# Fitting a minibinder to a helical UPF0342 protein

A phenylalanine sits among methionines and glutamines on the UPF0342 protein SAMN05421852_102151 from Thermoactinomycetaceae, an aromatic landmark in a site rich in polar and charged side chains. Here we compare variants of a 63-residue, three-helix minibinder against that site. All structures and outcomes are computed predictions, so real binding may differ.

The target: MQNPYDFAHSLARSIRRSDVYKELQEAQQEVENNPKFKEMLINFRKLQMEVQSLIMQGKEPTPEKKEHMEKLTMAVQGVPAIMKYLQAEERFGIFMNDIQKIILEPANDLFKKWETKAEK

The starting binder: SVFEAFREFEELLRRAEREIRSSDDVRRFLRNVREIYLKYGGEVAPLAEFYYRRLWSAHLRRS

Predicted structure:
Amino acid sequence: MQNPYDFAHSLARSIRRSDVYKELQEAQQEVENNPKFKEMLINFRKLQMEVQSLIMQGKEPTPEKKEHMEKLTMAVQGVPAIMKYLQAEERFGIFMNDIQKIILEPANDLFKKWETKAEK
Amino acid sequence: SVFEAFREFEELLRRAEREIRSSDDVRRFLRNVREIYLKYGGEVAPLAEFYYRRLWSAHLRRS
């Protein structure tokens, strides 16, 4: 008898074989092979997270941080290998979120009935 | 619920893809992500982080 853990392992194997996973893997390797591109991508992500953290706290980045983010964004846009990586990462993320929605449906079905109070 | 949060984030992203022209626009939409996060609580934090990244990607596509 197959159980959810066996299917989860099968799903993991299927994900590794998917086009979106392979495209991300290839794009990641291209960036990895170029230390300058890798450094630029890391700095871009780091600055993104700093801005996001400030916004999440209800704060605003300084004018200097805004200018730095703008310049780094323009630099990233000028590097096809980095843009390819970011696009592949996004497609993989969408793919994984779609899978998560499917997996969460049974729990949602079970508990959704108890969240509705108007009929009672 | 997490499904309701998914829906709200997706609607936000569709709007962002139409409207983002600058880093100022990205920051505007990041505040909307924060509003959704506060509405649904900490269980949607990984989802909110994912959509923060998607907003930056939308900006990059508008080059």
């Amino acid at each position: 008898m197959q159980n959810p853990y066996d299917f989860a392992h099968s799903l993991a194997r299927s994900i590794r074989r998917s086009d979106v996973y392979k495209e991300l893997q290839e794009a990641q390797q291209e960036v990895e092979n170029n230390p300058k591109f890798k450094e630029m991508l890391i700095n871009f992500r780091k600055l993104q997270m700093e801005v996001q953290s400030l916004i999440m706290q209800g704060k605003e980045p300084t004018p200097e941080k805004k200018e730095h983010m703008e310049k780094l964004t323009m630099a990233v846009q000028g590097v096809p290998a980095i843009m390819k990586y970011l696009q592949a990462e996004e497609r993989f993320g969408i793919f994984m979120n779609d899978i998560q929605k499917i997996i969460l449906e049974p729990a949602n079905d079970l508990f959704k009935k108890w969240e509705t109070k108007a009929e009672k | 619920s997490v499904f309701e949060a998914f829906r709200e984030f997706e609607e936000l992203l569709r709007r962002a893809e139409r409207e983002i022209r600058s880093s100022d626009d990205v920051r505007r939409f990041l505040r909307n992500v924060r509003e959704i996060y506060l509405k649904y609580g900490g269980e949607v934090a990984p989802l909110a982080e994912f959509y923060y990244r998607r907003l930056w990607s939308a900006h990059l596509r508008r080059s």

Each variant is compared with the parent sequence, meaning the best design so far. Replacements are always in the binder.

## 1. Does F3I/R53Q make a stronger binder, a weaker one, or neither?

Neither, in the prediction. Isoleucine keeps F3's contact with target N108 but gives up K101, L104 and E105. Binder R53 forms a salt bridge with target E89 while lying near the positive R45; glutamine instead hydrogen-bonds to target R45 and Q52. Losing an attraction and a repulsion together may even out.

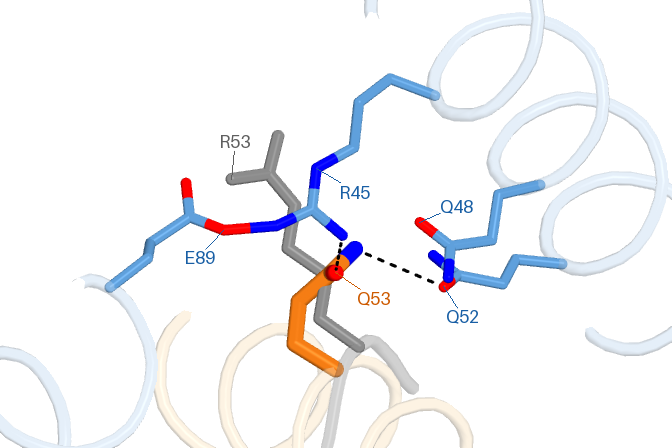
R53Q near target R45, Q52 and E89, with the old side chain gray, the new one orange and target residues blue. Only one of the repeated predictions is pictured each time, with dashes for its possible hydrogen bonds; the discussion ignores those that don't recur across predictions.

## 2. Is L60S worth making?

Probably not: predicted binding falls sharply. L60, on the binder's third helix, nestles against target F44, Q77 and M83, and its backbone hydrogen-bonds to Q77. With serine, the binder cannot be placed reliably. A small polar side chain probably leaves this greasy patch uncovered.

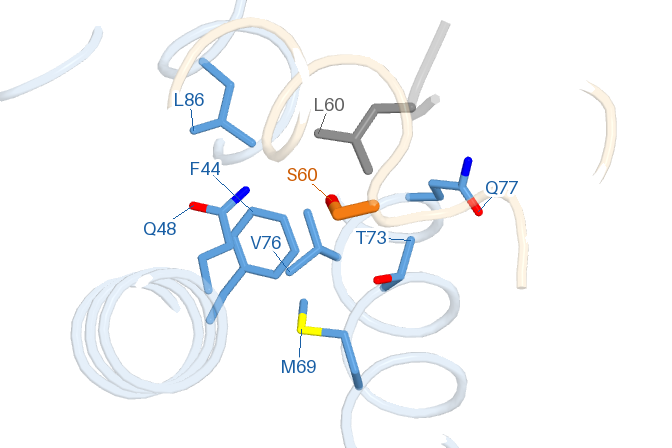
L60S overlaid on the parent's pose, near target F44, Q77 and L86.

## 3. What effect does F3E/R53F have on affinity?

Predicted affinity drops steeply. The pair puts a charge where F3 lies along the target's K101 to N108 stretch, and a ring where R53 pairs with target E89. No dependable complex emerges, so contacts cannot show which replacement is responsible.

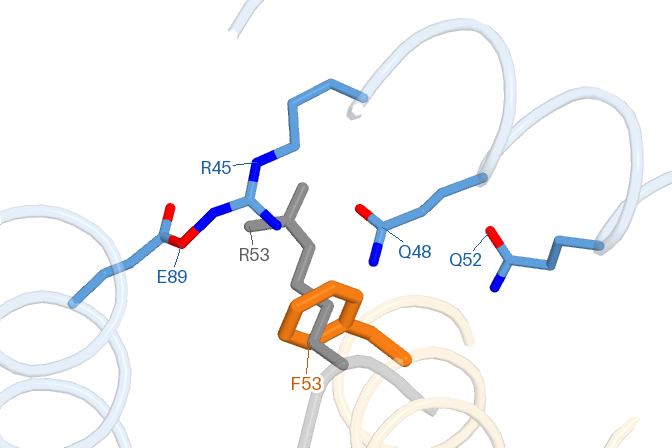
R53F beside target R45, Q48, Q52 and E89.

## 4. How does W56I change affinity?

It is expected to stay about level. Binder W56 touches target Q48 and M69 and hydrogen-bonds to Q52. Isoleucine keeps Q48 and reaches target F44, so new hydrophobic contact may make up for the lost ring.

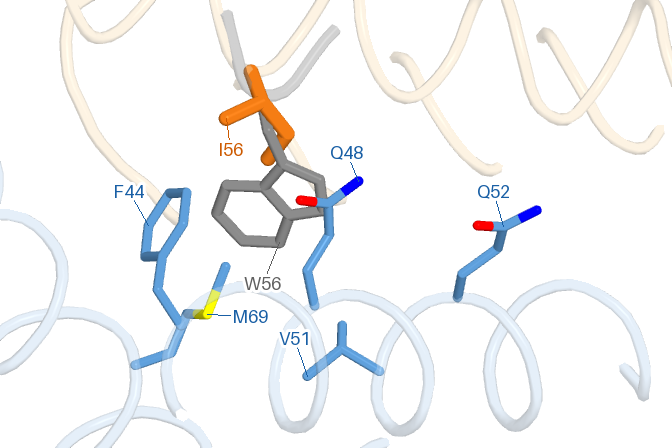
W56I among target F44, Q48, Q52 and M69.

## 5. Does F3N raise binding?

No, predicted binding is flat. Asparagine keeps none of the ring's steady contacts, and binder F6 slips off target N97. This end of the first helix appears to contribute little.

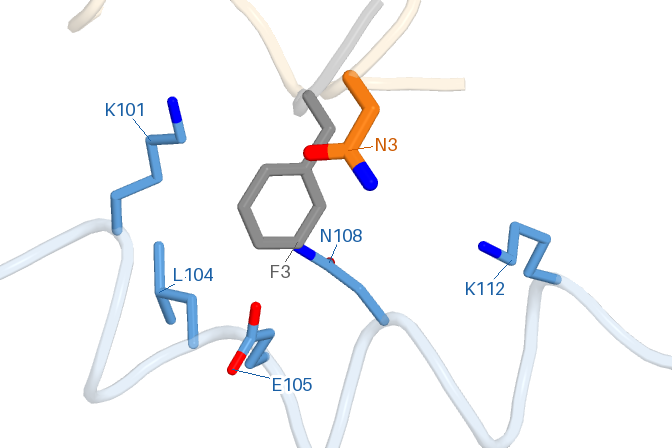
F3N near target K101, L104, E105 and N108.

## 6. Is the L47F/L60F variant stronger, weaker or unchanged?

Weaker, by prediction. Binder L47 only grazes target N97, whereas L60 sits against target F44 and M83. A rigid ring might crowd that patch, but the variant has no trustworthy pose, and the two replacements cannot be separated.

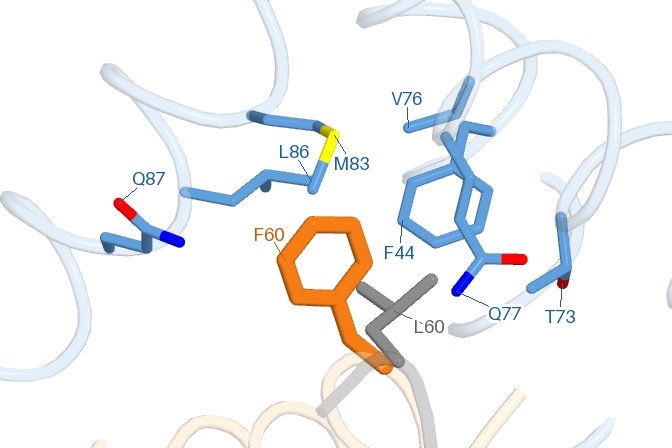
L60F beside target F44, Q77 and M83.

## 7. Would Y52Q pay off?

Probably, yes: a large gain in binding is predicted. The binder's tyrosine rests against target Q52, which happens to share its number. Glutamine keeps that contact and adds a hydrogen bond, while binder S23 and R27 gain contacts with target E70 and I55, respectively. A slimmer, flexible side chain may let the helices settle better. Y52Q joins the parent sequence.

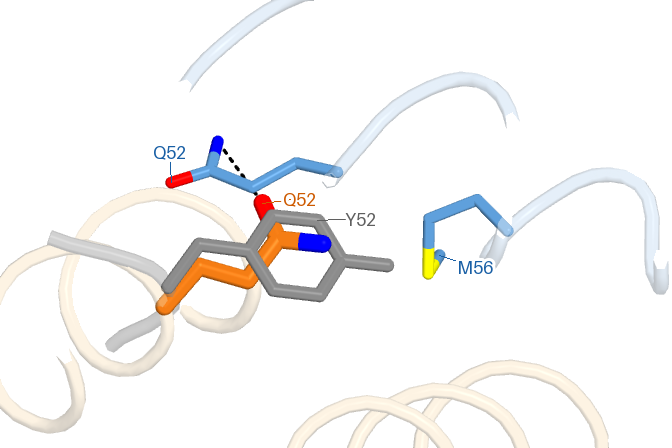
Y52Q facing target Q52 and M56.

## 8. What does R53W do to affinity?

Computed affinity decreases greatly. Tryptophan lies against target R45 and E89 but cannot form arginine's salt bridge, and the neighboring binder Q52 loses its hydrogen bond to target Q52. Since the variant carrying R53Q holds level, bulk is a likelier problem than lost charge alone.

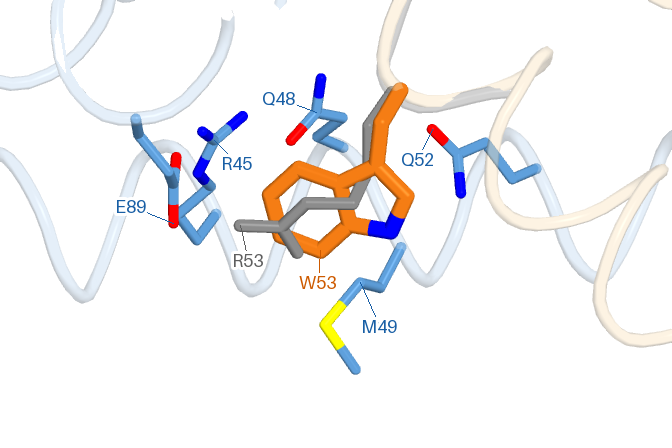
R53W near target R45, Q52 and E89.

## 9. How does affinity respond to R27Y/N32E?

It is predicted to rise. On the second helix, R27 covers target V51 and I55 but brings its positive charge close to target K66. Tyrosine touches these same residues without the repulsion, though it lets go of target P61. Position 32 has no stable target contact before or after. Charge relief is plausible, but neither replacement is tested alone, and both carry forward.

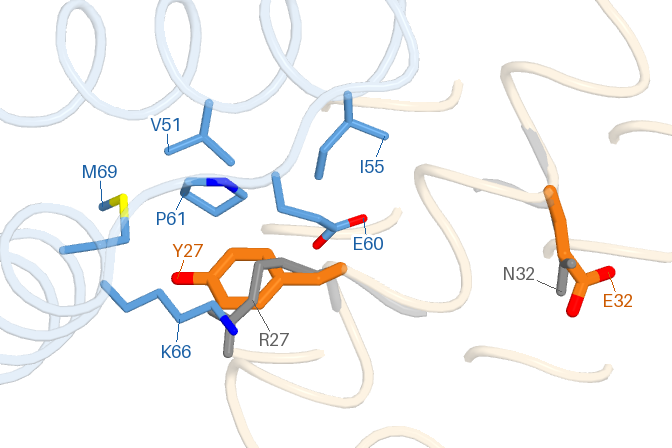
R27Y/N32E with target V51, I55, P61 and K66.

## 10. Does F3E on its own improve binding?

No, modelled binding holds steady. Glutamate trades packing against target L104, E105 and N108 for a salt bridge with K112. This tolerance casts suspicion on R53F in variant 3, although the parent sequence has since changed.

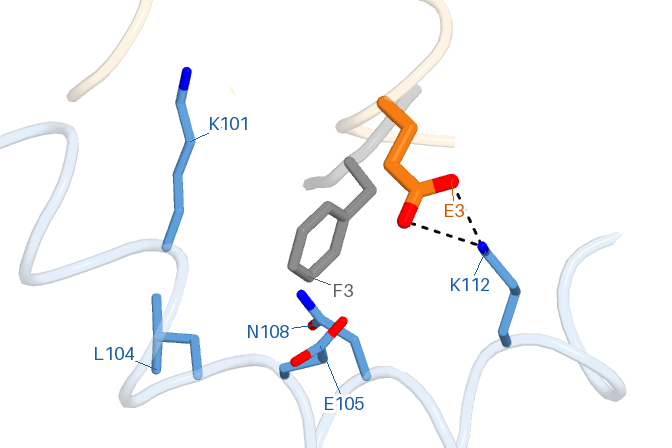
F3E near target L104, E105, N108 and K112.

## 11. Where does S23Y/W56S fall: stronger, weaker or no change?

Much weaker, according to the prediction. Tyrosine at 23 reaches target E70 and T73. Serine at 56 retains target Q48 and a hydrogen bond to target Q52, but abandons V51 and M69. Lost hydrophobic cover is a reasonable suspect, though the tyrosine may also contribute.

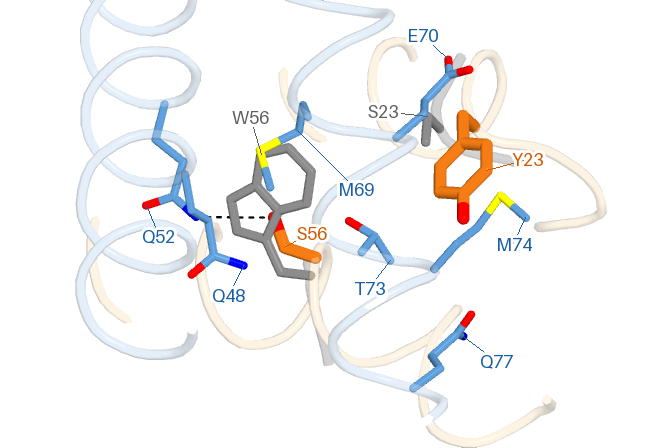
S23Y/W56S with target Q48, Q52, M69, E70 and T73.

## 12. Is F6Y/Q52M worth adopting?

Not for binding, where no change is expected. Tyrosine at 6 keeps target K101 and adds a hydrogen bond to N97, while methionine at 52 swaps a hydrogen bond for contact with target M56. Binder E10 and Y51 lose their polar links to target K101 and N97, so gains and losses may cancel.

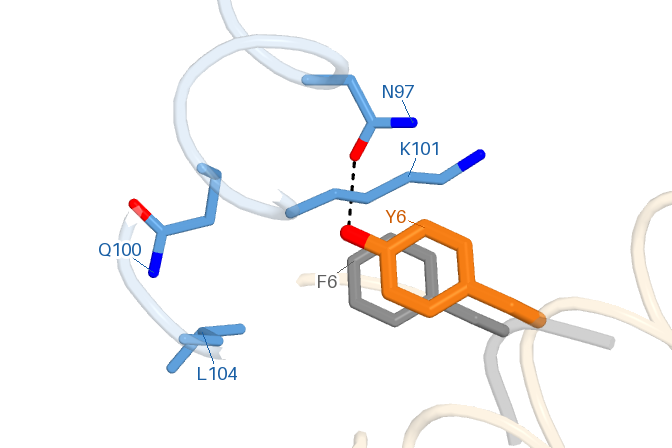
F6Y beside target N97 and K101.

## 13. What is the effect of L60M/R61H on affinity?

Predicted affinity decreases. Methionine keeps leucine's contacts and adds target T73 and V76, while histidine turns R61's salt bridge with target E90 into a hydrogen bond. Methionine's flexibility or the lost charge pairing could be the cost; the contacts don't settle it.

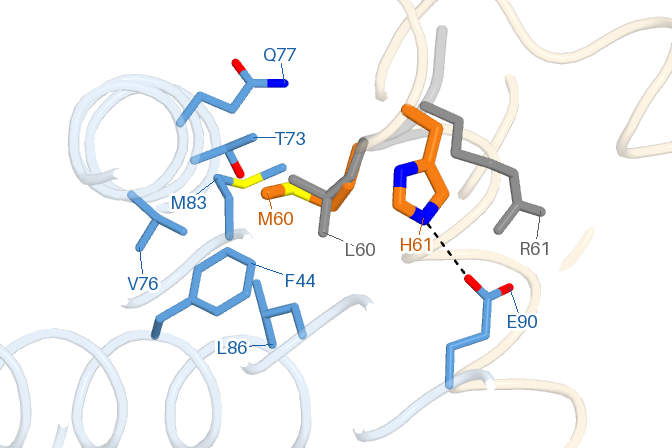
L60M/R61H with target F44, T73, V76, M83 and E90.

## 14. How does S23L alter affinity?

It raises it, in the prediction. Serine, on the second helix, only brushes target E70. Leucine packs against both M69 and E70, probably extending the hydrophobic interface with a residue that also suits a helix. S23L enters the parent sequence.

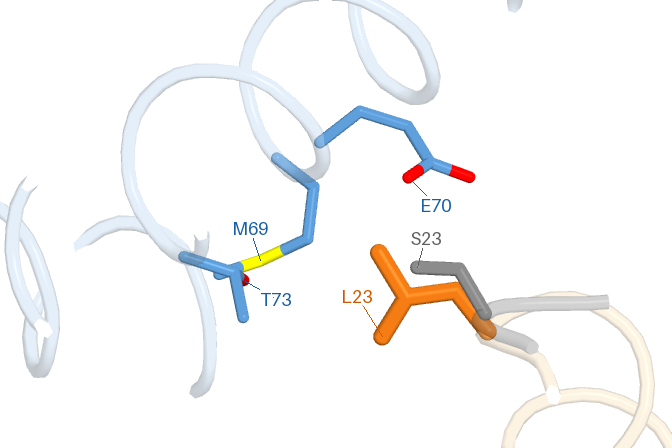
S23L beside target M69, E70 and T73.

## 15. Does Q52M alone strengthen binding?

No, computed binding is about the same. Methionine touches target Q52 and M56, and binder E49 takes over hydrogen bonding to target Q52. The earlier gain at this position may therefore owe more to shape and flexibility than to glutamine's amide.

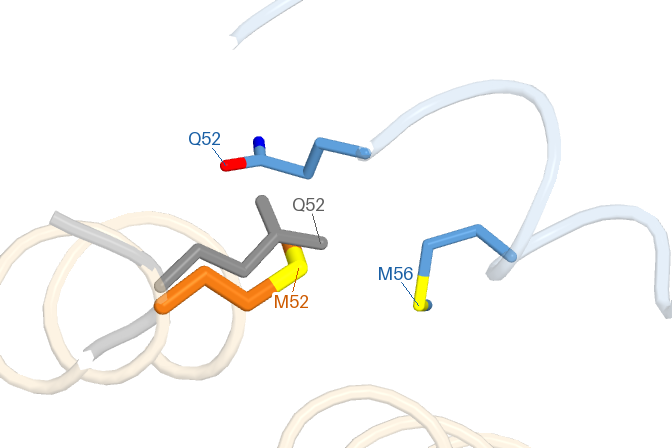
Binder Q52M facing target Q52 and M56.

## 16. Does S57F leave the binder stronger, weaker or the same?

About the same, as modelled. Serine touches target E90, and phenylalanine extends to L86 and Q87 as well. However, binder R61 loses its salt bridge with E90, perhaps offsetting the extra packing.

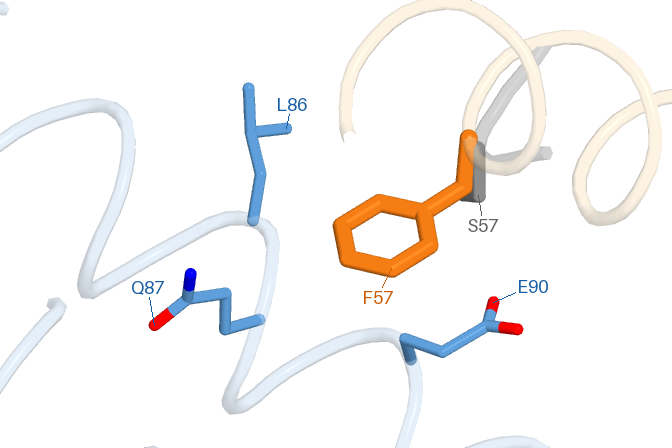
S57F near target L86, Q87 and E90.

## 17. Is R34K worthwhile?

Not for binding; little change is predicted. Arginine touches target M56 and G58 and hydrogen-bonds to the M56 backbone. Lysine keeps only the packing against M56, suggesting that the hydrogen bond is dispensable.

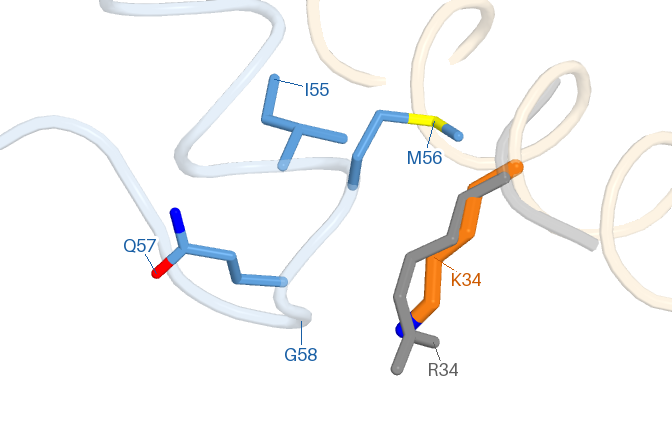
R34K beside target M56 and G58.

## 18. What happens to affinity with R54P?

It is predicted to fall a long way. R54 lies against target I94 and forms a salt bridge with E90. Proline does neither, and binder F50 also loses target I94. Lacking a backbone amide hydrogen, proline probably distorts the third helix too, so the loss need not reflect arginine's contacts alone.

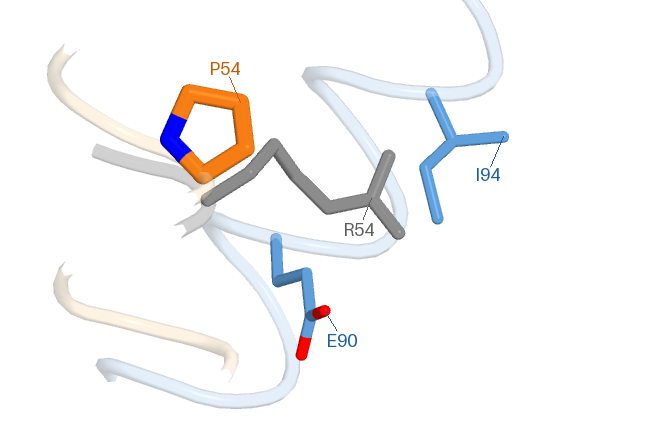
R54P near target E90 and I94.

## 19. Does R61N increase binding?

No, it is expected to stay flat. Asparagine replaces the salt bridge to target E90 with a hydrogen bond, and binder L60 gains contact with target L86. A charge at 61 seems optional, so its loss alone is unlikely to explain variant 13.

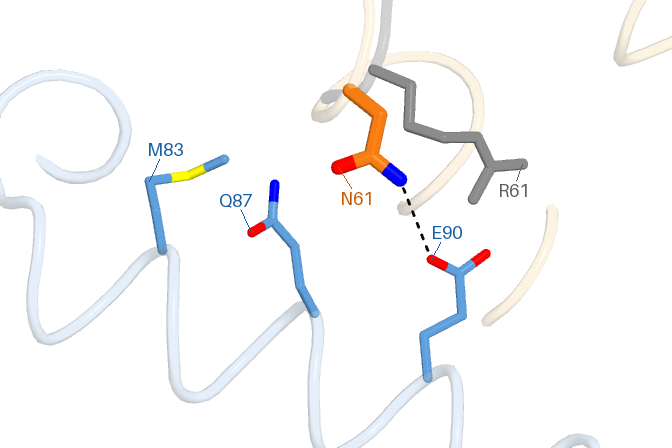
R61N near target M83, Q87 and E90.

## What this target wants from a binder

The best design carries S23L/R27Y/N32E/Y52Q. It ranks far above the start in predicted binding, and its interface is modelled with confidence.

Its sequence: SVFEAFREFEELLRRAEREIRSLDDVYRFLREVREIYLKYGGEVAPLAEFYQRRLWSAHLRRS

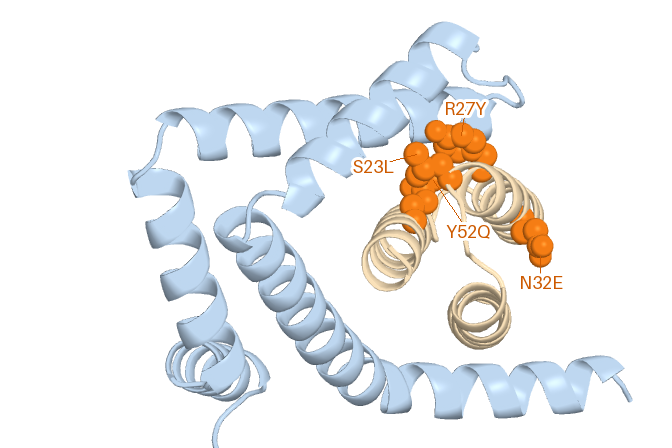
The final complex, with the target pale blue, the binder pale orange and side chains that differ from the start as orange spheres.

The predictions favor an interface carried by the binder's second and third helices. On the second, they prefer leucine at 23 against target M69 and E70. Tyrosine at 27, tested only alongside E32, covers target V51 and I55 without putting a positive charge beside K66.

On the third, they favor leucine at 60 against target F44 and M83, and flexible glutamine or methionine at 52 opposite target Q52. Position 56 accepts a substantial hydrophobic side chain, tryptophan or isoleucine, and arginine at 54 pairs with target E90. Binder positions 3, 34, 57 and 61 tolerate the single replacements tried.

The predictions argue against serine at 60, tyrosine at 52, a bulky aromatic at 53 and proline at 54. Serine at 56 and phenylalanine or methionine at 60 also deserve caution, although each appears only alongside another replacement.